# Fitting an antibody to the surface of ClpS

How can an antibody hold a surface where greasy rings sit among polar and charged side chains? Covering the rings can pay, but a polar group shut away from water usually needs a new partner. This site on the bacterial ATP-dependent Clp protease adapter protein ClpS poses that problem across helices, loops and a strand.

Target sequence: MIVAESTPRQKQSPQTAAQTQPAEAWRVVVLNDPVNRMSYVVMVLRRVFGFDEPRARQHMLQVHEQGRSIVWTGTREQAEAHLFSLHQWHLTAIIQADETS

Starting antibody Fv: VH: EVQLLESGGGVVQPGGSLRLSCAASGFTLSTVPMNWVRQAPGRGLEWVSAIAKTASYAYYADSVKGRFTISRDNSKNTLYLQMNSLRAEDTAVYYCAKPYIDDDDEITENSLAYWGQGTLVTVSS VL: DIVMTQSPLSLPVTPGEPASISCRSSQSLLDGAGISLLDWYLQKPGQSPQLLIYLASNRLSGVPDRFSGSGSGTDFTLKISRVEAEDVGVYYCMQNLQAPLTFGQGTRLEIK

In silico complex, binder last:
Amino acid sequence: MIVAESTPRQKQSPQTAAQTQPAEAWRVVVLNDPVNRMSYVVMVLRRVFGFDEPRARQHMLQVHEQGRSIVWTGTREQAEAHLFSLHQWHLTAIIQADETS
Amino acid sequence: EVQLLESGGGVVQPGGSLRLSCAASGFTLSTVPMNWVRQAPGRGLEWVSAIAKTASYAYYADSVKGRFTISRDNSKNTLYLQMNSLRAEDTAVYYCAKPYIDDDDEITENSLAYWGQGTLVTVSS
Amino acid sequence: DIVMTQSPLSLPVTPGEPASISCRSSQSLLDGAGISLLDWYLQKPGQSPQLLIYLASNRLSGVPDRFSGSGSGTDFTLKISRVEAEDVGVYYCMQNLQAPLTFGQGTRLEIK
């Protein structure tokens, strides 16, 4: 059978012409942002990921203290969807492929 | 006061190119995501593209991927849409739009509360 | 893509009477906190779209209280308690849960 699917969502990630691989885990990483209040970060994490308040606060403190926090890991398609949501909520965020799969 | 002012529309032949500009005032363009939305004459609204705070992340509707590029110039507080390989179905009024940002407490909405007046792009031979 | 379906597409209304516009999404618009990410816009003749309702039920400041939004998940309604002449135009629902952002087809409200 021909594997016709070369890459999903190519335009969202210009150099994503990856061949078929074992399922990769993609991380969603929130970065420190001098504009956003700590309470706002907590609210967005709760809305995007459904965290309860203690978990959202833990991630927010990691961002504040360590400059970044990994808030989600999963498929590339879902990581891109979460990234879009975080960007629409005005957080600074990136996605990264998890090298250890 | 937030204001958005699009320009750069015009008449162009199929296969041609145009660059749209959206001059922003009343806020710093690089602190929020920005959007382009278009409307073909007599038709509904279609989201075209968004750019995140960081210029390394841009999003596009499938209908324009590979042909359109969203960008911004922070020194001019201006958003751009580079449109290449234009087709008749790209004929539309193009709006730039900014999300609502509520500084009250912890509540912020990402709904498109500020729109420019639009600029018309006509693709015809 | 999330498909947004509005009904009716044309809505003639007698001034002073109520109006109701339905919007249905092809999948749930609930975010992780249980908030529905659905907006309502009005485009008056010759004007740019304007936001009326955000997060399904919240009126933007300056929008008259005769406008109200309701619904959750996949089924949403915009109501106008007493239509005025200035309310004519095309109403759009939009989901902002995920890219691509998608609009309903629009409902044209007209005075009959």

The structures and outcomes here come from a structure prediction model, and real binding may differ. Antibody residues are marked heavy or light, and unmarked residues belong to the target. Numbering runs sequentially along each chain. Each mutant is built from the best design so far and compared with it.

## Around the F84–H90 patch and R47

What does one extra methylene do in CDR-H3, with heavy N110->Q? The mutant is a far poorer predicted binder. The asparagine rests against Q88 and W89, whereas glutamine leaves the model unsure how the antibody docks. Since the amide is retained, the extra length may be the trouble.

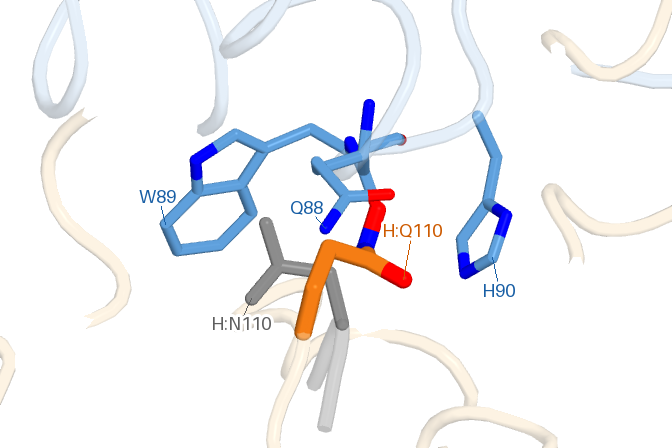
Heavy N110->Q near target Q88, W89 and H90, with the old side chain gray, the new one orange and target residues blue. Throughout, dashed lines are the polar contacts of just the one model drawn; the text follows the consensus of the predictions, so the two can differ.

How does a larger ring fare in CDR-H2, with heavy Y59->W? It scores far below the starting design. Tyrosine lies against F84 and hydrogen-bonds to H87. Tryptophan touches both and reaches L83, but the hydrogen bond disappears, the antibody shifts, and heavy N110 leaves Q88. Broader packing apparently cannot replace the original fit.

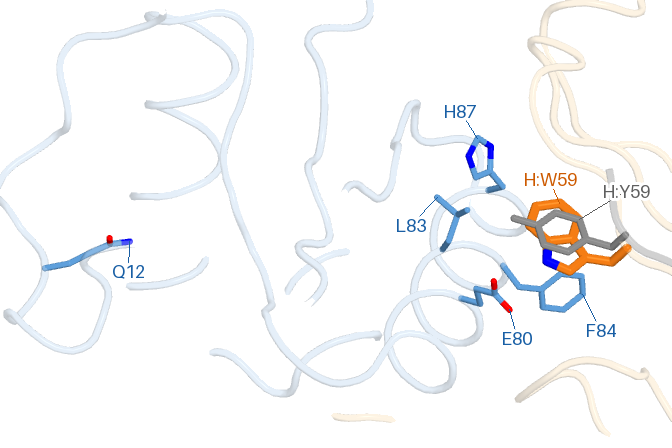
Heavy Y59->W beside target L83, F84 and H87.

What about trading an acid for a ring in CDR-L1, with light D31->Y? This underperforms badly in silico. The aspartate lies against R47, and with tyrosine no reliable complex emerges. A small negative side chain plausibly suits that arginine better than a bulky neutral one.

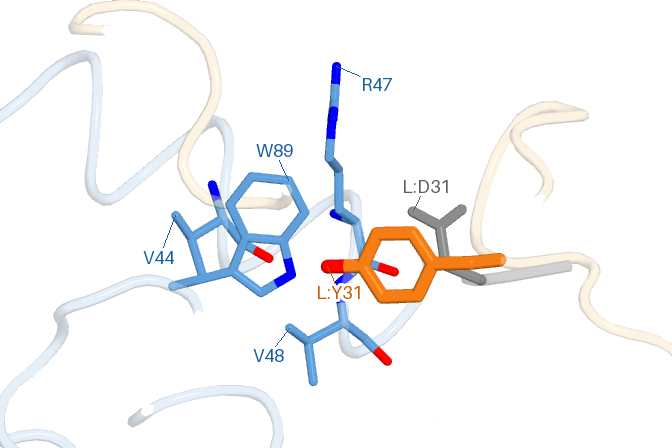
Light D31->Y, overlaid on the earlier pose, near target V44, R47 and V48.

Can an aliphatic side chain serve, as in heavy Y59->L? Predicted binding falls steeply. Leucine has neither the ring that meets F84 nor the hydroxyl available to H87, and the docking becomes uncertain. Greasiness alone seems insufficient here.

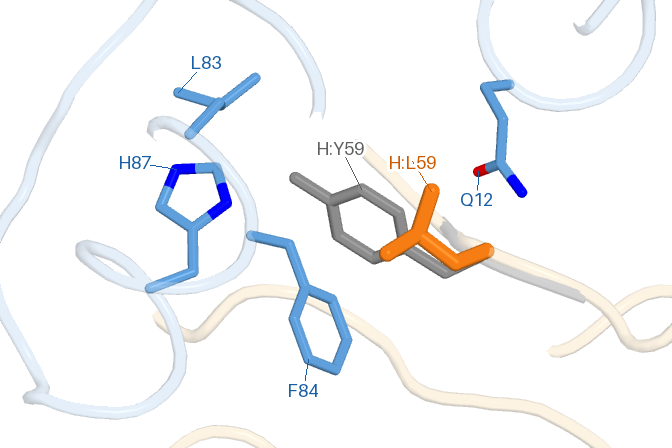
Heavy Y59->L, overlaid on the earlier pose, near target L83, F84 and H87.

What follows from heavy P33->S in CDR-H1? The mutant scores far below the starting design. Proline nestles against H87, Q88 and H90, while serine yields no dependable pose. The swap removes both nonpolar surface and backbone rigidity, and either could matter.

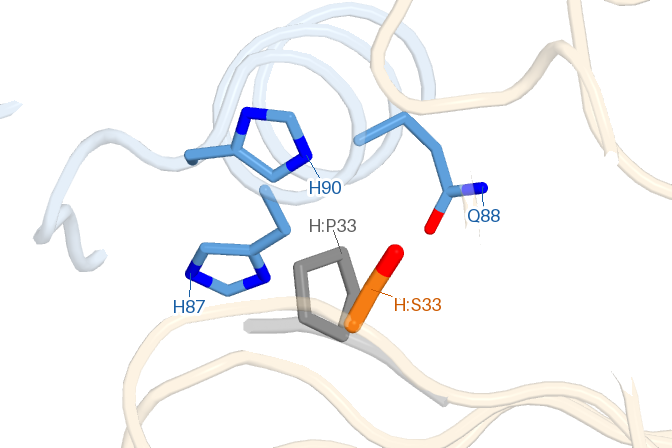
Heavy P33->S, overlaid on the earlier pose, beside target H87, Q88 and H90.

## The N36–Y40 edge and the central rings

How does CDR-H3 respond to heavy D103->Q + heavy S111->A? The pair gives a better predicted binder and is carried forward. The aspartate only grazes R37, but the longer glutamine hydrogen-bonds to N36, forms backbone-mediated bonds with R37, and lies against Y40. Heavy position 111 makes no lasting contact before or after.

As the antibody shifts, heavy I101 reaches Y40 and heavy D104 forms a salt bridge with R37. In exchange, heavy Y57 loses its hydrogen bond to the I95 backbone, light L97 loses its bond to S85, and heavy N110 leaves Q88. Glutamine's ability to donate and accept hydrogen bonds is a plausible explanation, though neither swap is tested alone.

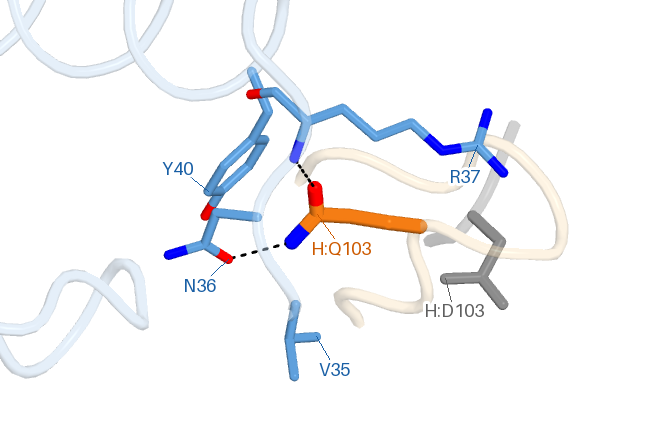
Heavy D103->Q beside target N36, R37 and Y40.

Does a flexible side chain suit CDR-H2, with heavy Y59->M? It is a much poorer predicted binder than the best design so far. Methionine keeps contact with F84 but makes no bond to H87. The pose moves and heavy Y57 loses I94, suggesting that the tyrosine also helps position its neighbors.

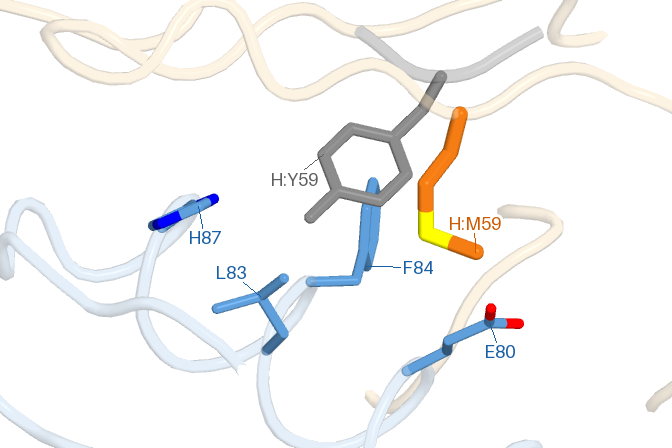
Heavy Y59->M near target L83, F84 and H87.

What happens with heavy Y59->S + heavy D104->E? In silico, the pair underperforms by a wide margin. No convincing pose remains to show the fate of the F84 and H87 contacts or the R37 salt bridge. Serine keeps a hydroxyl but lacks tyrosine's reach, which fits the other losses at this position, although the longer acid could also contribute.

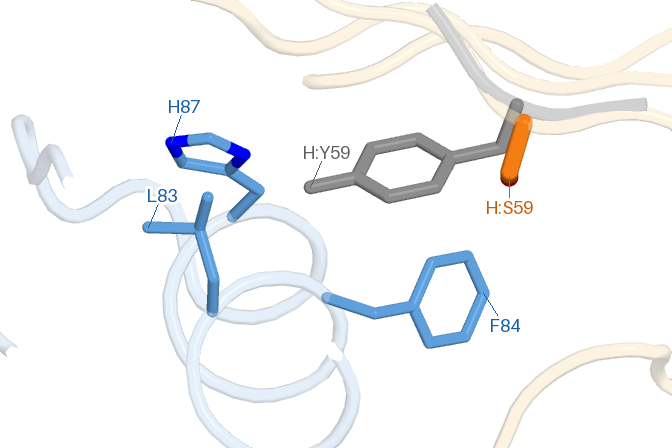
Heavy Y59->S, overlaid on the earlier pose, near target L83, F84 and H87.

How does an aromatic do in CDR-H3, with heavy I101->F? It scores about level with the best design so far and is not kept. Isoleucine spans Y40, W89 and H90, while phenylalanine retains only H90. Heavy Q103 loses hydrogen bonds to N36 and the R37 backbone. However, heavy E106 takes over the R37 salt bridge from heavy D104, and light A33 gains a backbone bond with R47, so the changes may cancel.

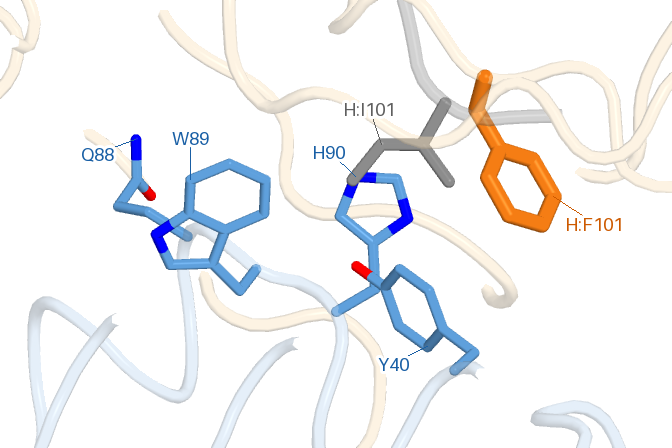
Heavy I101->F among target Y40, W89 and H90.

And an aromatic in CDR-H1, with heavy P33->F? This mutant outperforms in silico and becomes the best design so far. Proline by now touches Q88 and H90. Phenylalanine lies against F84, H87 and Q88, and its backbone hydrogen-bonds to H90. Light N96 gains a bond to Q88, while heavy W47 loses F84. Given the serine result, nonpolar surface looks more important here than proline's rigidity.

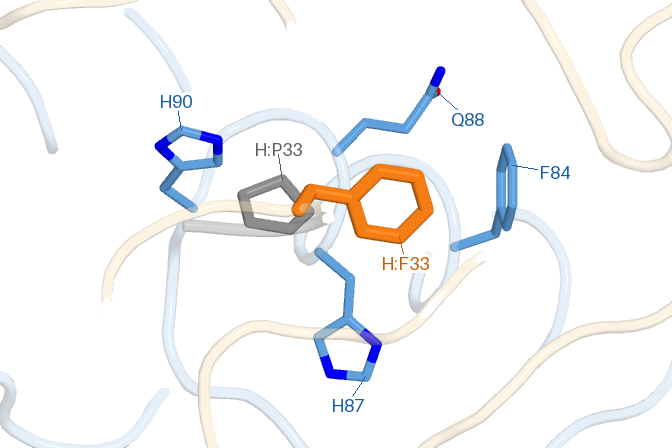
Heavy P33->F beside target F84, H87, Q88 and H90.

## The light-chain contacts and the M43–R47 helix

What do smaller side chains bring, with light L37->S + light A99->G? Together they score far below the best design so far. The leucine in CDR-L1 only brushes R47, the alanine in CDR-L3 sits against F84, and the mutant cannot be placed with confidence. Lost packing or looser loops could be responsible, but the two swaps cannot be separated.

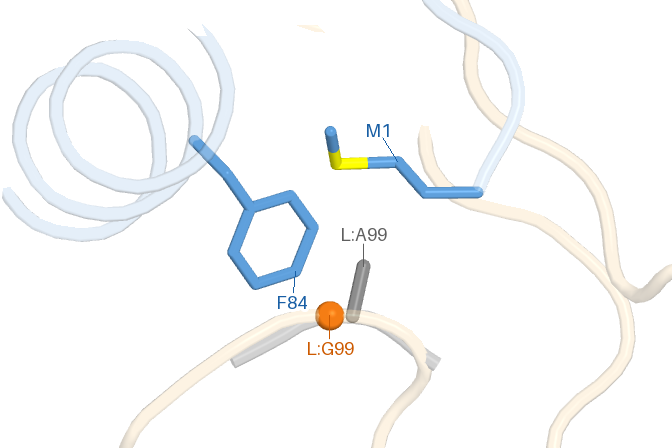
Light A99->G, overlaid on the earlier pose, near target M1 and F84.

How does heavy Q103->L + light G32->R fare? The result is a much poorer predicted binder. Leucine keeps Y40 but cannot reproduce glutamine's side-chain bonds to N36 and R37. Arginine reaches V48, F49 and G50, but glycine's backbone bond with R47 is gone. Heavy I101 also leaves W89, and new contacts from heavy Y57, P99 and T108 evidently do not compensate. The lost bonds, or a positive charge near R47, may explain the drop.

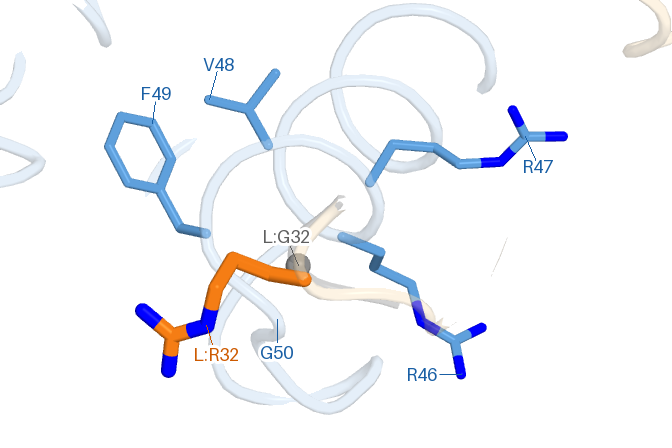
Light G32->R beside target R47, V48, F49 and G50.

What if that CDR-L1 position takes a ring, with light G32->F alone? Predicted binding is essentially unchanged, and glycine stays. Phenylalanine preserves the backbone bond with R47 and lies along R47, V48, F49 and G50. Heavy T108 gains a backbone bond to R47 but leaves Y40. There appears to be room for bulk here, with no clear reward for filling it.

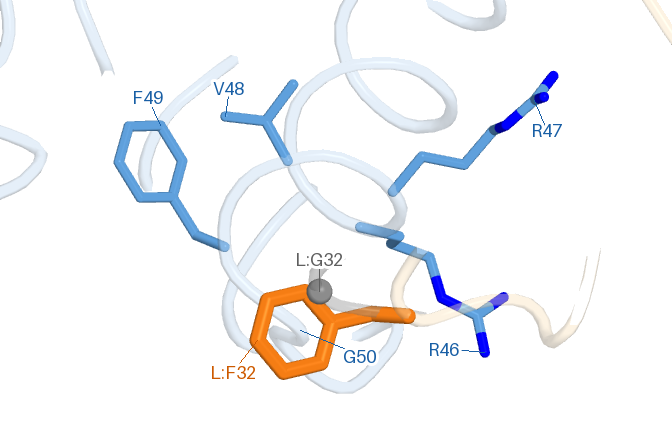
Light G32->F beside target R47, V48, F49 and G50.

What does stiffening CDR-L3 do, with light A99->P? The mutant performs much like the best design so far in silico and is set aside. Proline keeps alanine's contact with F84 and adds A81, while heavy W47 regains F84 and heavy Q103 settles against N36. The contacts do not explain why these additions bring no benefit.

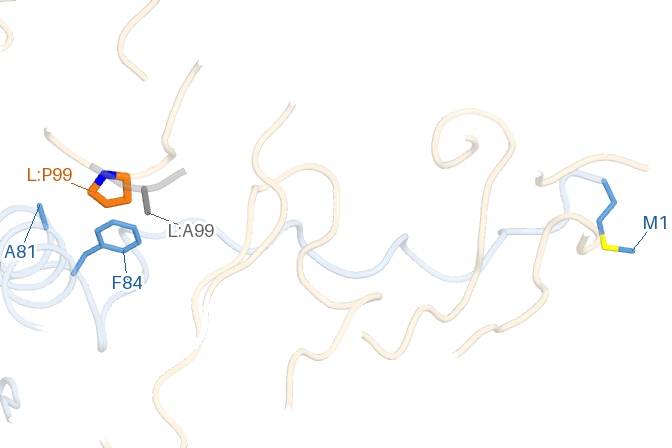
Light A99->P near target A81 and F84.

Does proline behave the same way in CDR-H3, with heavy T108->P? It scores above the best design so far and takes its place. Threonine touches Y40 and M43. Proline gives up Y40, stays against M43 and gains a backbone hydrogen bond to R47, while heavy W47 returns to F84. A similar bond appears with light G32->F without a net gain, so proline may help by holding the loop in a suitable shape.

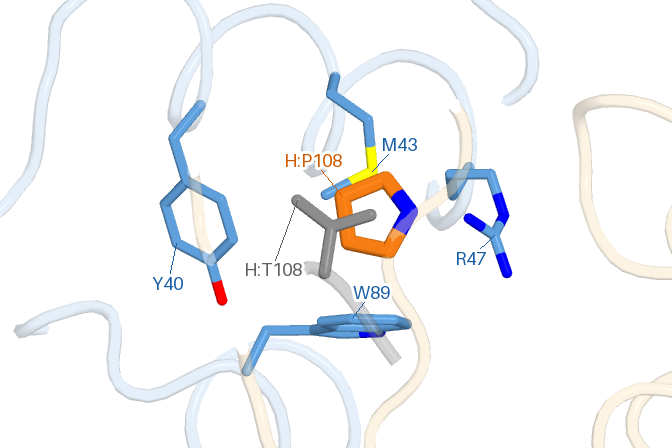
Heavy T108->P among target Y40, M43, R47 and W89.

## The F84–H90 patch and R47 revisited

What comes of heavy F33->R + light L37->I? The pair underperforms heavily in silico. Arginine keeps F84, Q88 and the backbone bond to H90, but loses phenylalanine's contact with H87. Isoleucine, like leucine, hardly reaches R47, and light N96 gains a backbone bond to Q88. A charge among the target's rings is the likelier culprit, though the light-chain swap could disturb its own loop.

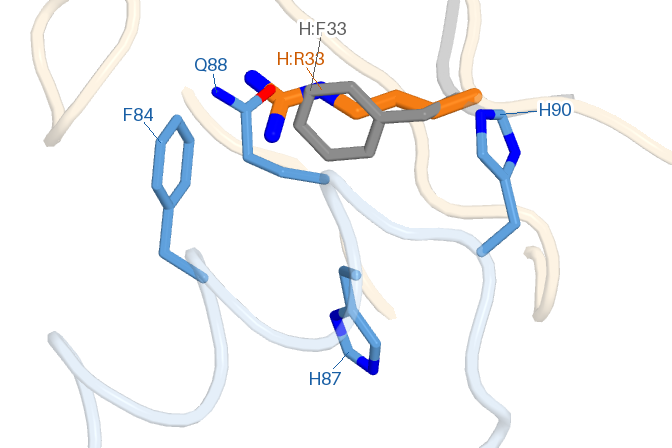
Heavy F33->R beside target F84, H87, Q88 and H90.

## What this surface asks of a binder

The overall best design carries heavy P33->F + heavy D103->Q + heavy T108->P + heavy S111->A, with the light chain unchanged. It is a far better predicted binder than the start, and its interface is modelled with confidence.

Final design: VH: EVQLLESGGGVVQPGGSLRLSCAASGFTLSTVFMNWVRQAPGRGLEWVSAIAKTASYAYYADSVKGRFTISRDNSKNTLYLQMNSLRAEDTAVYYCAKPYIDQDDEIPENALAYWGQGTLVTVSS VL: DIVMTQSPLSLPVTPGEPASISCRSSQSLLDGAGISLLDWYLQKPGQSPQLLIYLASNRLSGVPDRFSGSGSGTDFTLKISRVEAEDVGVYYCMQNLQAPLTFGQGTRLEIK

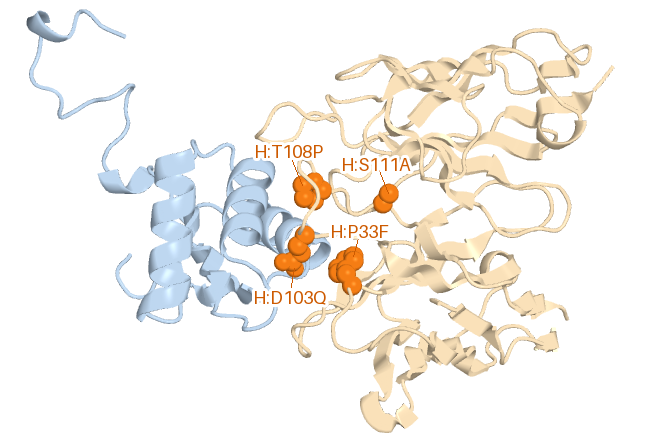
The final complex, with the target pale blue, the binder pale orange and side chains that differ from the start as orange spheres.

At F84, H87, Q88 and H90, the predictions favor a nonpolar ring at heavy 33 and tyrosine at heavy 59, which combines packing with a hydrogen bond to H87. A short amide at heavy 110 suits W89. Heavy Y57 against L83, H87 and I94, and the salt bridge from heavy K53 to D33, persist in the model but are untested.

Toward N36, R37 and Y40, the predictions favor glutamine at heavy 103, introduced together with alanine at heavy 111, and an acid nearby to meet R37. Along M43 and R47, they favor proline at heavy 108 and aspartate at light 31, which forms a salt bridge with R47 in the final model.

They argue against replacing heavy Y59, lengthening heavy N110, or putting a bulky neutral ring at light 31. Serine at heavy 33 is also disfavored, as is arginine there, on less direct evidence. Extra bulk at heavy 101, light 32 or light 99 can be tolerated but brings no predicted gain, so choose side chains for shape and polar partners rather than contact area alone.